Designing a minibinder for a cyclic nucleotide-binding domain protein from Acaryochloridaceae

Target sequence: MFSQTSSTVVNRLAFLRTTDFLQHIENEAFLECLAADMEERTFEENQAILHKGDRERLIFFIVEGKVKIHVDDIKMAELSRGAHFGDINLFDSQPASATITTIEASKCLVLHQSKLQAALQKHAESKAELVASLYQRQQKAQTSTFQQNALQNWCTRIQNPSWAY

Starting binder, 84 residues: SPSEKEISQFVSLLDSYGQTLEKEIEEWKEVGVSEELRQTRISNLSYFINVLEKHIDRFKGENRERVLRNIERYKRIKAQLEAL

Computed backbone of the complex, before any changes:
């Protein structure tokens, strides 16, 4: 009996292939597994999705809208369609290192970390390659990179002879 | 000129970045890190240290002491990254 892929899963697959986190994953069955287990959530403008210190085991993919990443009221970055945030830790769970707040009404696909682990188990023969690929993308998306970019901007201001503005 | 609040926020960002990097290094000792990311952190730390040292006179009081403390912290972190 052929498995039927719903139109929702098909649409999610198309979107996931555009994301920085998953675009390099060639295993379609693995991506289908993730897409089937995702939940759609919507957020109003100026709504906090995550607070620094939160221990939720959720991964968010932005389908529509825009969010800001901030630490102690300092904006680090803005993220929009195709970006992700949340707990993508494959080894150790860590508290959220930044607060994520919507700049405009936004829609996300949300995946619990346990569903990611379950999908990895279902695809055991590819697991090592999948874990390596996901871990590399996790490192690039870490909060330290956003903090680094904010510090670079400040260094430009510090060097400005005007110092003002 | 940046407000006192903005300068305080910047100095807090310096503290937070140091804490984040120290935690990252402990993780990287266990699971490794790509050469590209490691070199990027080293290069950026070198840049931050240089700018902060050259312009230290723009910071006063407690903020200046925190900046100096982070300069030394960043030098230690850079050395740890180089040894990985």
């Amino acid at each position: 009996m052929f498995s039927q892929t719903s139109s929702t899963v098909v649409n999610r697959l198309a979107f996931l292939r555009t994301t920085d986190f998953l675009q390099h994953i060639e295993n379609e069955a693995f991506l289908e597994c993730l897409a089937a287990d995702m939940e759609e959530r919507t957020f109003e403008e100026n709504q906090a999705i995550l607070h620094k210190g939160d221990r939720e085991r959720l991964i968010f993919f932005i389908v529509e809208g825009k969010v800001k990443i901030h630490v102690d009221d300092i904006k680090m970055a803005e993220l929009s369609r195709g970006a992700h945030f949340g707990d993508i830790n494959l080894f150790d769970s860590q508290p959220a290192s930044a607060t994520i707040t919507t700049i405009e009404a936004s829609k996300c696909l949300v995946l619990h970390q346990s569903k990611l682990q379950a999908a990895l188990q279902k695809h055991a023969e590819s697991k090592a390659e999948l874990v390596a690929s996901l871990y590399q993308r996790q490192q690039k998306a870490q909060t330290s990179t956003f903090q680094q970019n904010a510090l670079q901007n400040w260094c430009t201001r510090i060097q400005n002879p005007s110092w003002a503005y | 000129s940046p407000s006192e609040k903005e300068i305080s926020q910047f100095v807090s960002l310096l503290d937070s970045y140091g804490q984040t990097l120290e935690k990252e290094i402990e993780e990287w000792k266990e699971v490794g890190v790509s050469e590209e990311l490691r070199q990027t952190r080293i290069s950026n730390l070198s840049y931050f240290i240089n700018v902060l040292e050259k312009h230290i006179d723009r910071f006063k009081g407690e903020n200046r002491e925190r900046v100096l403390r982070n300069i030394e912290r960043y030098k230690r972190i850079k050395a740890q990254l180089e040894a990985l």

The binder's first two helices lie against the target's C-terminal helical stretch, where nonpolar L151, W154, C155 and I158 sit beside polar S144, Q147, Q148 and R157. The site extends to the target's tail around W163 and a strand bearing I74. All structures and changes in binding described here are computed, not measured. Each trial edits the parent, the best design so far, and is compared with it. Edited residues are always the binder's.

Trial 1. Is S1N/F10I/K23M/V51L worth synthesizing for tighter binding? Prediction: No, it probably binds far worse. In the parent, F10 rests on target L151, W154 and I158, and V51 on C155, I158 and Q159. Both replacements stay nonpolar but change shape, which may spoil the fit. The variant cannot be placed reliably, so this remains a guess.

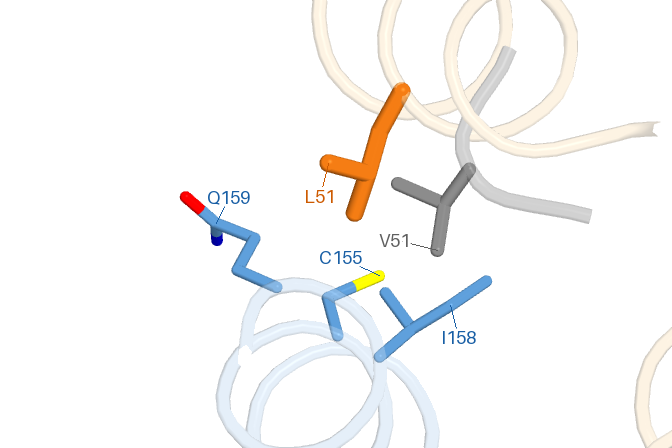
V51L beside target C155, I158 and Q159, with the old side chain gray, the new one orange and the target's residues blue. Each close-up shows one of several predicted models, with close polar atoms joined by dashes; the description keeps to bonds found in a majority of the models.

Trial 2. Could you tell me whether E6M/E24V/E36P improves affinity? Prediction: No, affinity drops. Nonpolar replacements cannot keep E6's salt bridge to target R157 or E24's hydrogen bond to S144, and proline may disturb helix 2. The variant's position is too uncertain to confirm any of this.

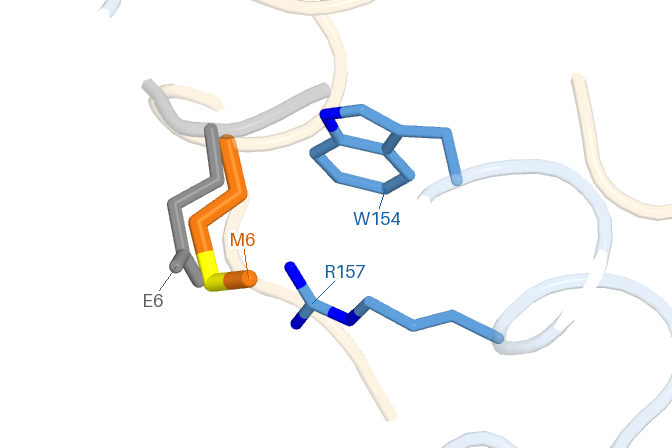
E6M, overlaid on the parent's pose, with target W154 and R157.

Trial 3. Does E24P/L37S/Y47A/F59Y enhance binding? Prediction: No, it reduces binding. S37 and Y59 gain hydrogen bonds to target Q139 and W154, but P24 lets go of S144 and A47 no longer reaches C155 or Q159. Binder F10 and V51 also leave target I158. The losses apparently outweigh the new bonds.

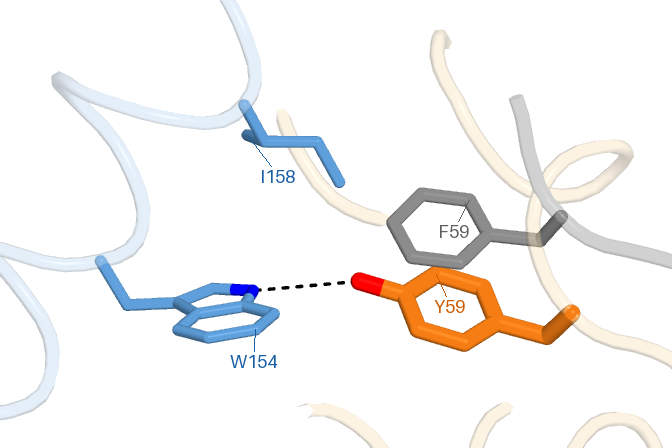
F59Y with target W154 and I158.

Trial 4. Is S1V/Y17L/K23G beneficial, detrimental or neutral? Prediction: Detrimental. Y17, in helix 1, lies across target S144, Q147, Q148 and L151 and hydrogen-bonds to Q148. Leucine lacks both its broad ring and its hydroxyl, while glycine may loosen the helix. No dependable model of the complex emerges to show which matters.

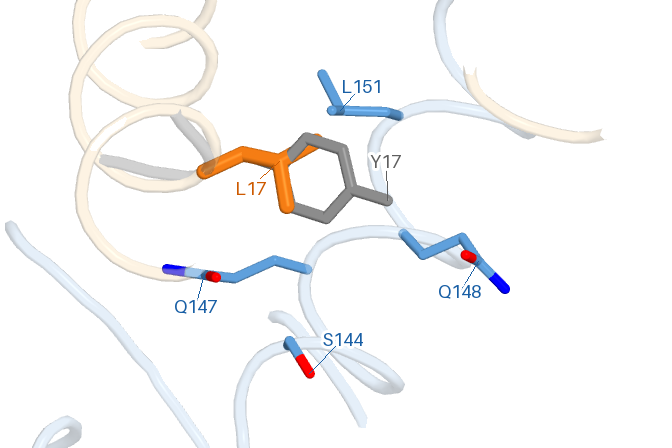
Y17L, overlaid on the parent's pose, with target S144, Q147, Q148 and L151.

Trial 5. Is S16Q/K23R/R76K/Q80K worth making for tighter binding? Prediction: Probably not; binding looks unchanged. The longer Q16 reaches target V71, while R23 only grazes Q94, against which the lysine rested. Binder positions 76 and 80, in helix 3, make no lasting contact either way. The starting design remains the parent.

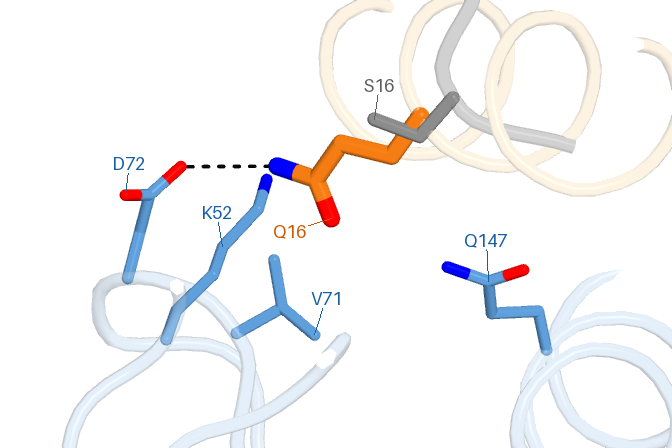
S16Q with target K52, V71, D72 and Q147.

Trial 6. Would L13F/R41A/F48Y improve affinity? Prediction: No, affinity drops. The larger F13 adds target V71 and I74 to its contacts, but A41 gives up arginine's hydrogen bonds to S144 and Q148, and Y48 loses Q148 and Q152. Binder F10 and L14 also leave target L151. Extra bulk seems a poor trade for this polar network and central packing.

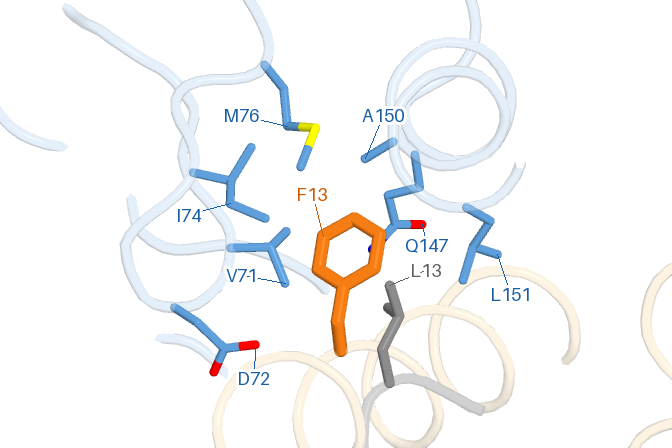
L13F with target V71, I74, M76, Q147, A150 and L151.

Trial 7. Does S1M/P2E/F10Y/Y47M enhance binding? Prediction: Yes, greatly, and this variant becomes the parent. P2 simply rested on target W154 and W163. E2 hydrogen-bonds to both, takes over the R157 salt bridge from binder E6, and pairs backbone to backbone with A164, which M1 also touches. Y10 trades target L151 and I158 for I74 and a hydrogen bond to R157, while keeping W154. M47 keeps C155 but drops the bond to Q159. Binder E4 and K5 now engage target Y165 and D73. A better anchored N-terminus plausibly explains the gain, though no edit can be credited alone.

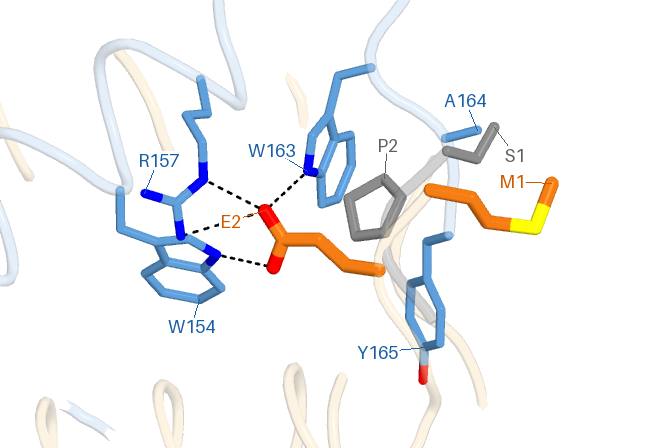
P2E and S1M with target W154, R157, W163, A164 and Y165.

Trial 8. Which label fits E2I/E27Y/R58I: beneficial, detrimental or neutral? Prediction: Strongly detrimental. Both isoleucines still touch target W163, but E2's salt bridge and hydrogen bonds vanish, as do R58's bonds to the backbone of I158 and W163. Y27 shifts from target Y135 to N89 and Q138. Nonpolar contact alone seems insufficient to hold the tail.

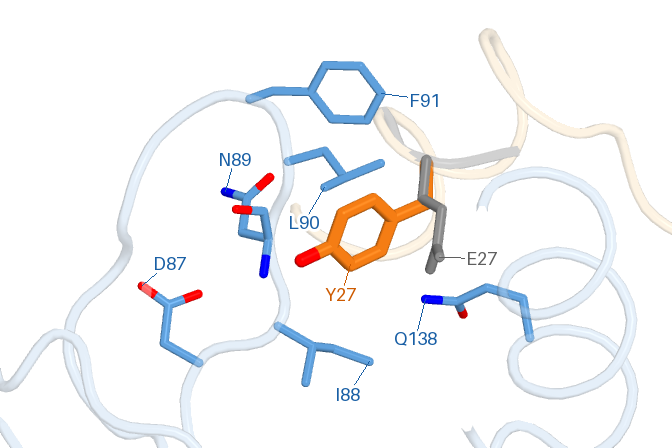
E27Y, with the parent overlaid on the new pose, near target N89, F91 and Q138.

Trial 9. Is I7L/V33L/R41L worth synthesizing for tighter binding? Prediction: No, it probably binds worse. L7 exchanges target W163 for W154, and L33 stays marginal. L41 cannot make arginine's hydrogen bonds to S144, T145 and Q148. Together with trial 6, this suggests that the polar patch suits a long hydrogen-bond donor.

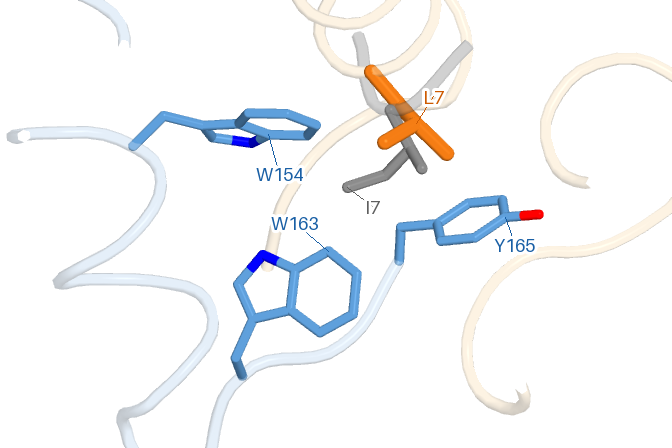
I7L with target W154, W163 and Y165.

Trial 10. Can you say whether S12N/E24N/E27K improves affinity? Prediction: Yes, affinity improves, and these edits are carried forward. All lie in helix 1. N12 brushes target D72, N24 keeps the hydrogen bond to S144, and K27 moves from Y135 to F91. Binder Q9 gains a bond to target D73's backbone. Shedding negative charge may suit a surface that includes D92, but these modest contact changes do not settle the cause.

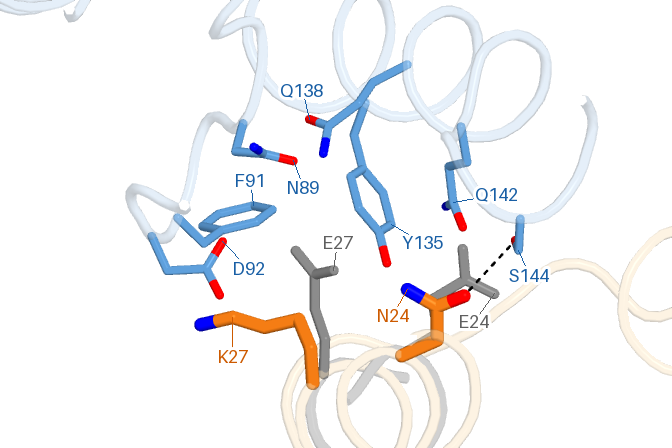
E27K and E24N with target F91, D92, Y135, Q142 and S144.

Trial 11. Does Q9M/K23P/H55N/Y74W enhance binding? Prediction: No, it sharply reduces binding. M9 still lies against target D72, D73 and I74 but loses glutamine's hydrogen bonds to D73. P23 forfeits a bond to Q94 and may bend helix 1. N55 keeps target I158 and binder W74 settles against target L151, apparently without compensating.

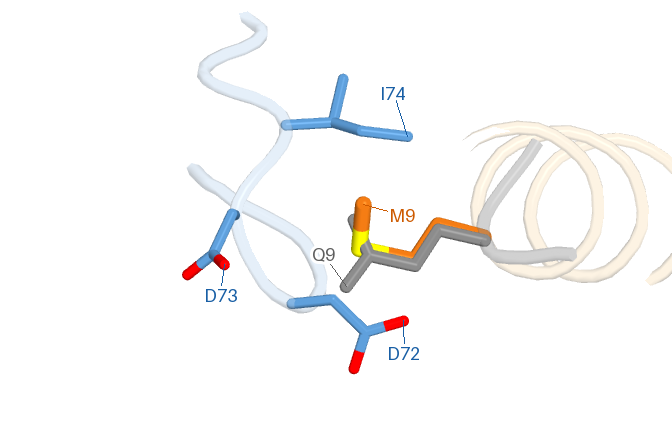
Q9M with target D72, D73 and I74.

Trial 12. Would you call K23R/R58H/K60T beneficial, detrimental or neutral? Prediction: Strongly detrimental. In the parent, R58 hydrogen-bonds to the target backbone at I158, P161 and W163, and K60 does so at Y165. Shorter replacements may not reach. K23R appeared harmless in trial 5, which points toward the other edits, although the variant's placement is unresolved.

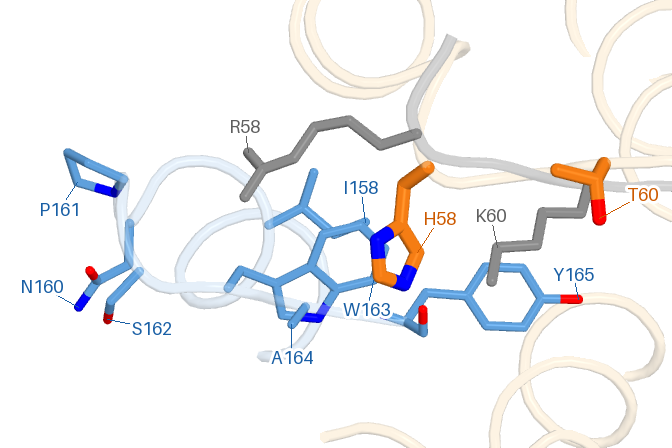
R58H and K60T, overlaid on the parent's pose, with target I158, P161, W163 and Y165.

Trial 13. Is Q9K/L14M/L21V/V33L worth making for tighter binding? Prediction: No, it probably binds worse. K9 forms a salt bridge with target D73 but loses I74 and the backbone bond. M14 keeps W154 and leaves L151. L33 gains Q139, while binder N24 loses its bond to target S144. Charge pairing seems not to repay the looser fit.

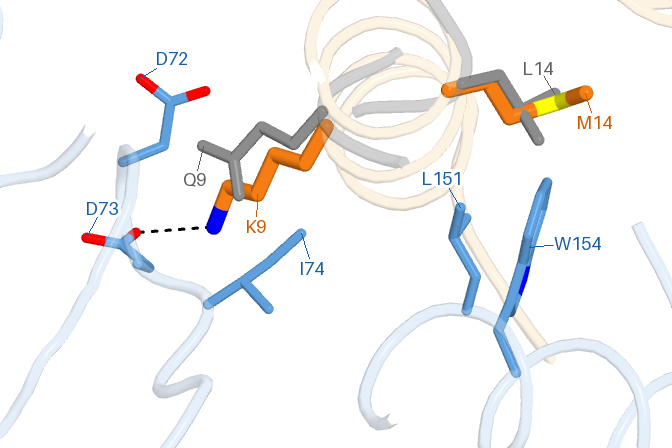
Q9K and L14M with target D72, D73, I74, L151 and W154.

Trial 14. Do you expect E2F/Y10F/M47Y/K60T to improve affinity? Prediction: No, affinity drops steeply. F10 and Y47 recover their starting contacts, at the cost of Y10's bond to target R157. F2 lies against W154, R157 and W163 with none of glutamate's polar bonds, and T60 releases Y165. Much of the anchoring at the tail disappears, which probably explains the drop.

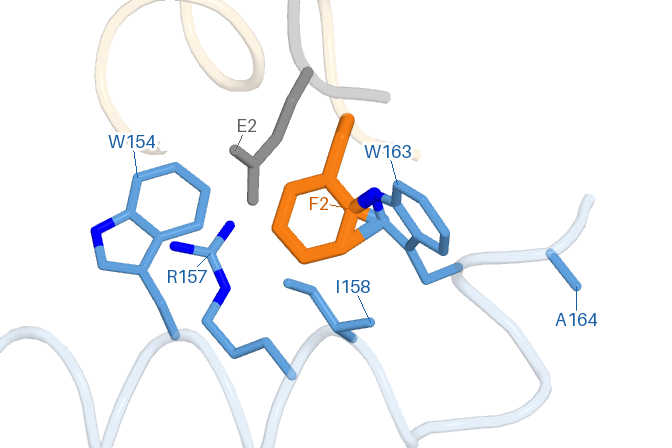
E2F with target W154, R157, W163 and A164.

Trial 15. Does K5W/L14I/L21Q enhance binding? Prediction: No, it greatly reduces binding. W5 abandons the salt bridge to target D73, and I14, branched closer to the backbone, only skims L151 and W154. Position 21 stays peripheral. The unedited E2 also loses bonds to target W163 and A164, suggesting that changes along helix 1 can unsettle the N-terminus.

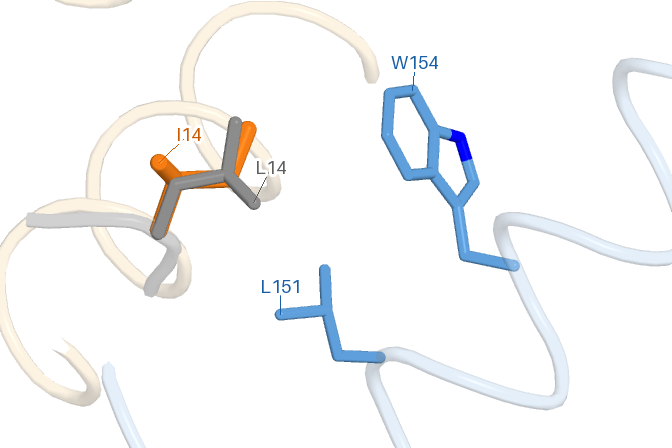
L14I with target L151 and W154.

Trial 16. Is Y10Q/Y17M/L21M beneficial, detrimental or neutral? Prediction: Strongly detrimental. In the parent, Y10 packs against target W154 and bonds to R157, while Y17 packs against L151 and bonds to Q148. Flexible glutamine and methionine may be unable to do both jobs as tyrosine does. With no trustworthy pose, that explanation is tentative.

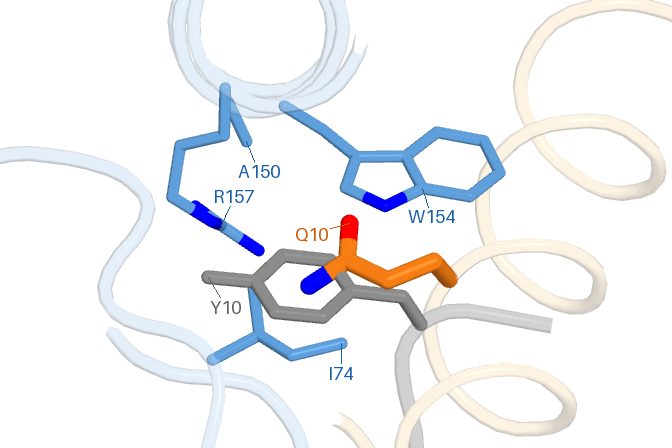
Y10Q with target I74, A150, W154 and R157.

Trial 17. Is E2Y/Q9K/W28Y/L37S worth synthesizing for tighter binding? Prediction: No, it probably binds far worse. Y2 hydrogen-bonds to target R157 but lacks the charge for a salt bridge and loses the bonds to W154, W163 and A164. K9 retains only D73, S37 withdraws from Q139, and position 28 stays marginal. Binder R58 also loses bonds to the tail. A hydroxyl seems a weak substitute for glutamate here.

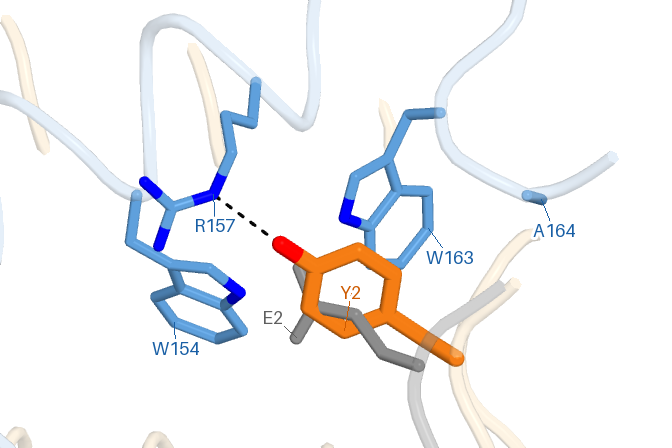
E2Y with target W154, R157, W163 and A164.

Trial 18. Could you tell me whether Q9E/Y10F/V11Q/R58H improves affinity? Prediction: No, affinity falls sharply. E9 keeps only target I74, plausibly repelled by D72 and D73. F10 regains L151 and I158 but cannot bond to R157, and Q11 makes no lasting contact. H58 reaches Y165 in place of arginine's backbone partners, and binder E2 loses bonds as well.

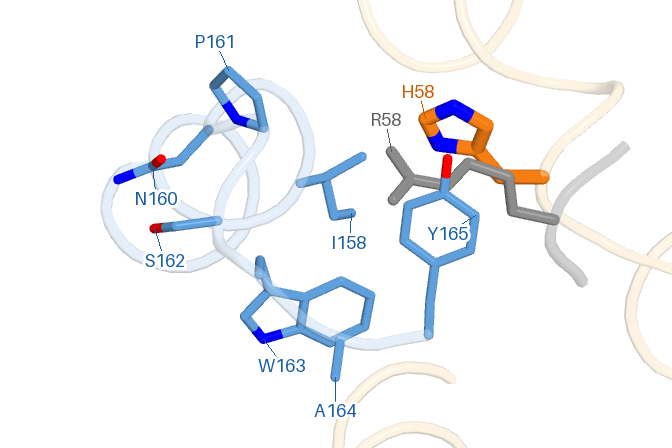
R58H with target I158, P161, W163 and Y165.

The best design comes from trial 10 and carries S1M/P2E/F10Y/S12N/E24N/E27K/Y47M. It is predicted to bind far better than the start, with a confidently modelled interface.

Final sequence: MESEKEISQYVNLLDSYGQTLEKNIEKWKEVGVSEELRQTRISNLSMFINVLEKHIDRFKGENRERVLRNIERYKRIKAQLEAL

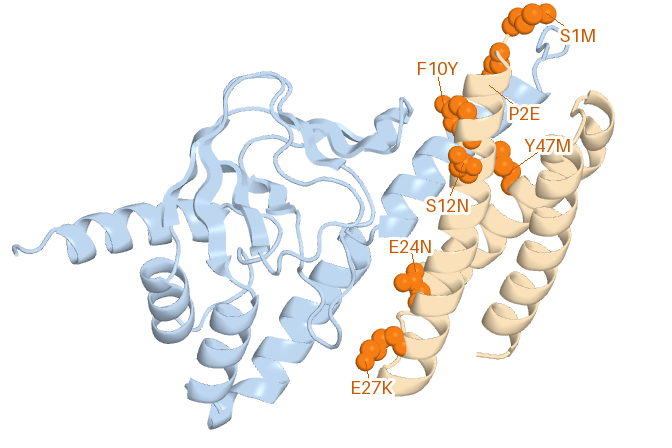
The final complex, with the target pale blue, the binder pale orange and side chains that differ from the start as orange spheres.

What does this target want? Since edits came in groups, the preferences are inferred. The predictions favor a nonpolar center, with binder L13, L14, F48 and V51 covering target L151, W154, C155 and I158, flanked by tyrosines at 10 and 17 that both pack and hydrogen-bond. At the target's tail they favor glutamate at binder position 2, paired with target R157, and long basic side chains at 58 and 60 that reach the backbone. Binder K5 and Q9 suit target D73, while N24, R41 and N44 serve the polar patch around target S144 and Q148.

The predictions discourage trading these polar anchors for nonpolar or aromatic groups, shortening R58 or K60, placing an acid at position 9, reshaping the central side chains, and putting proline within helix 1.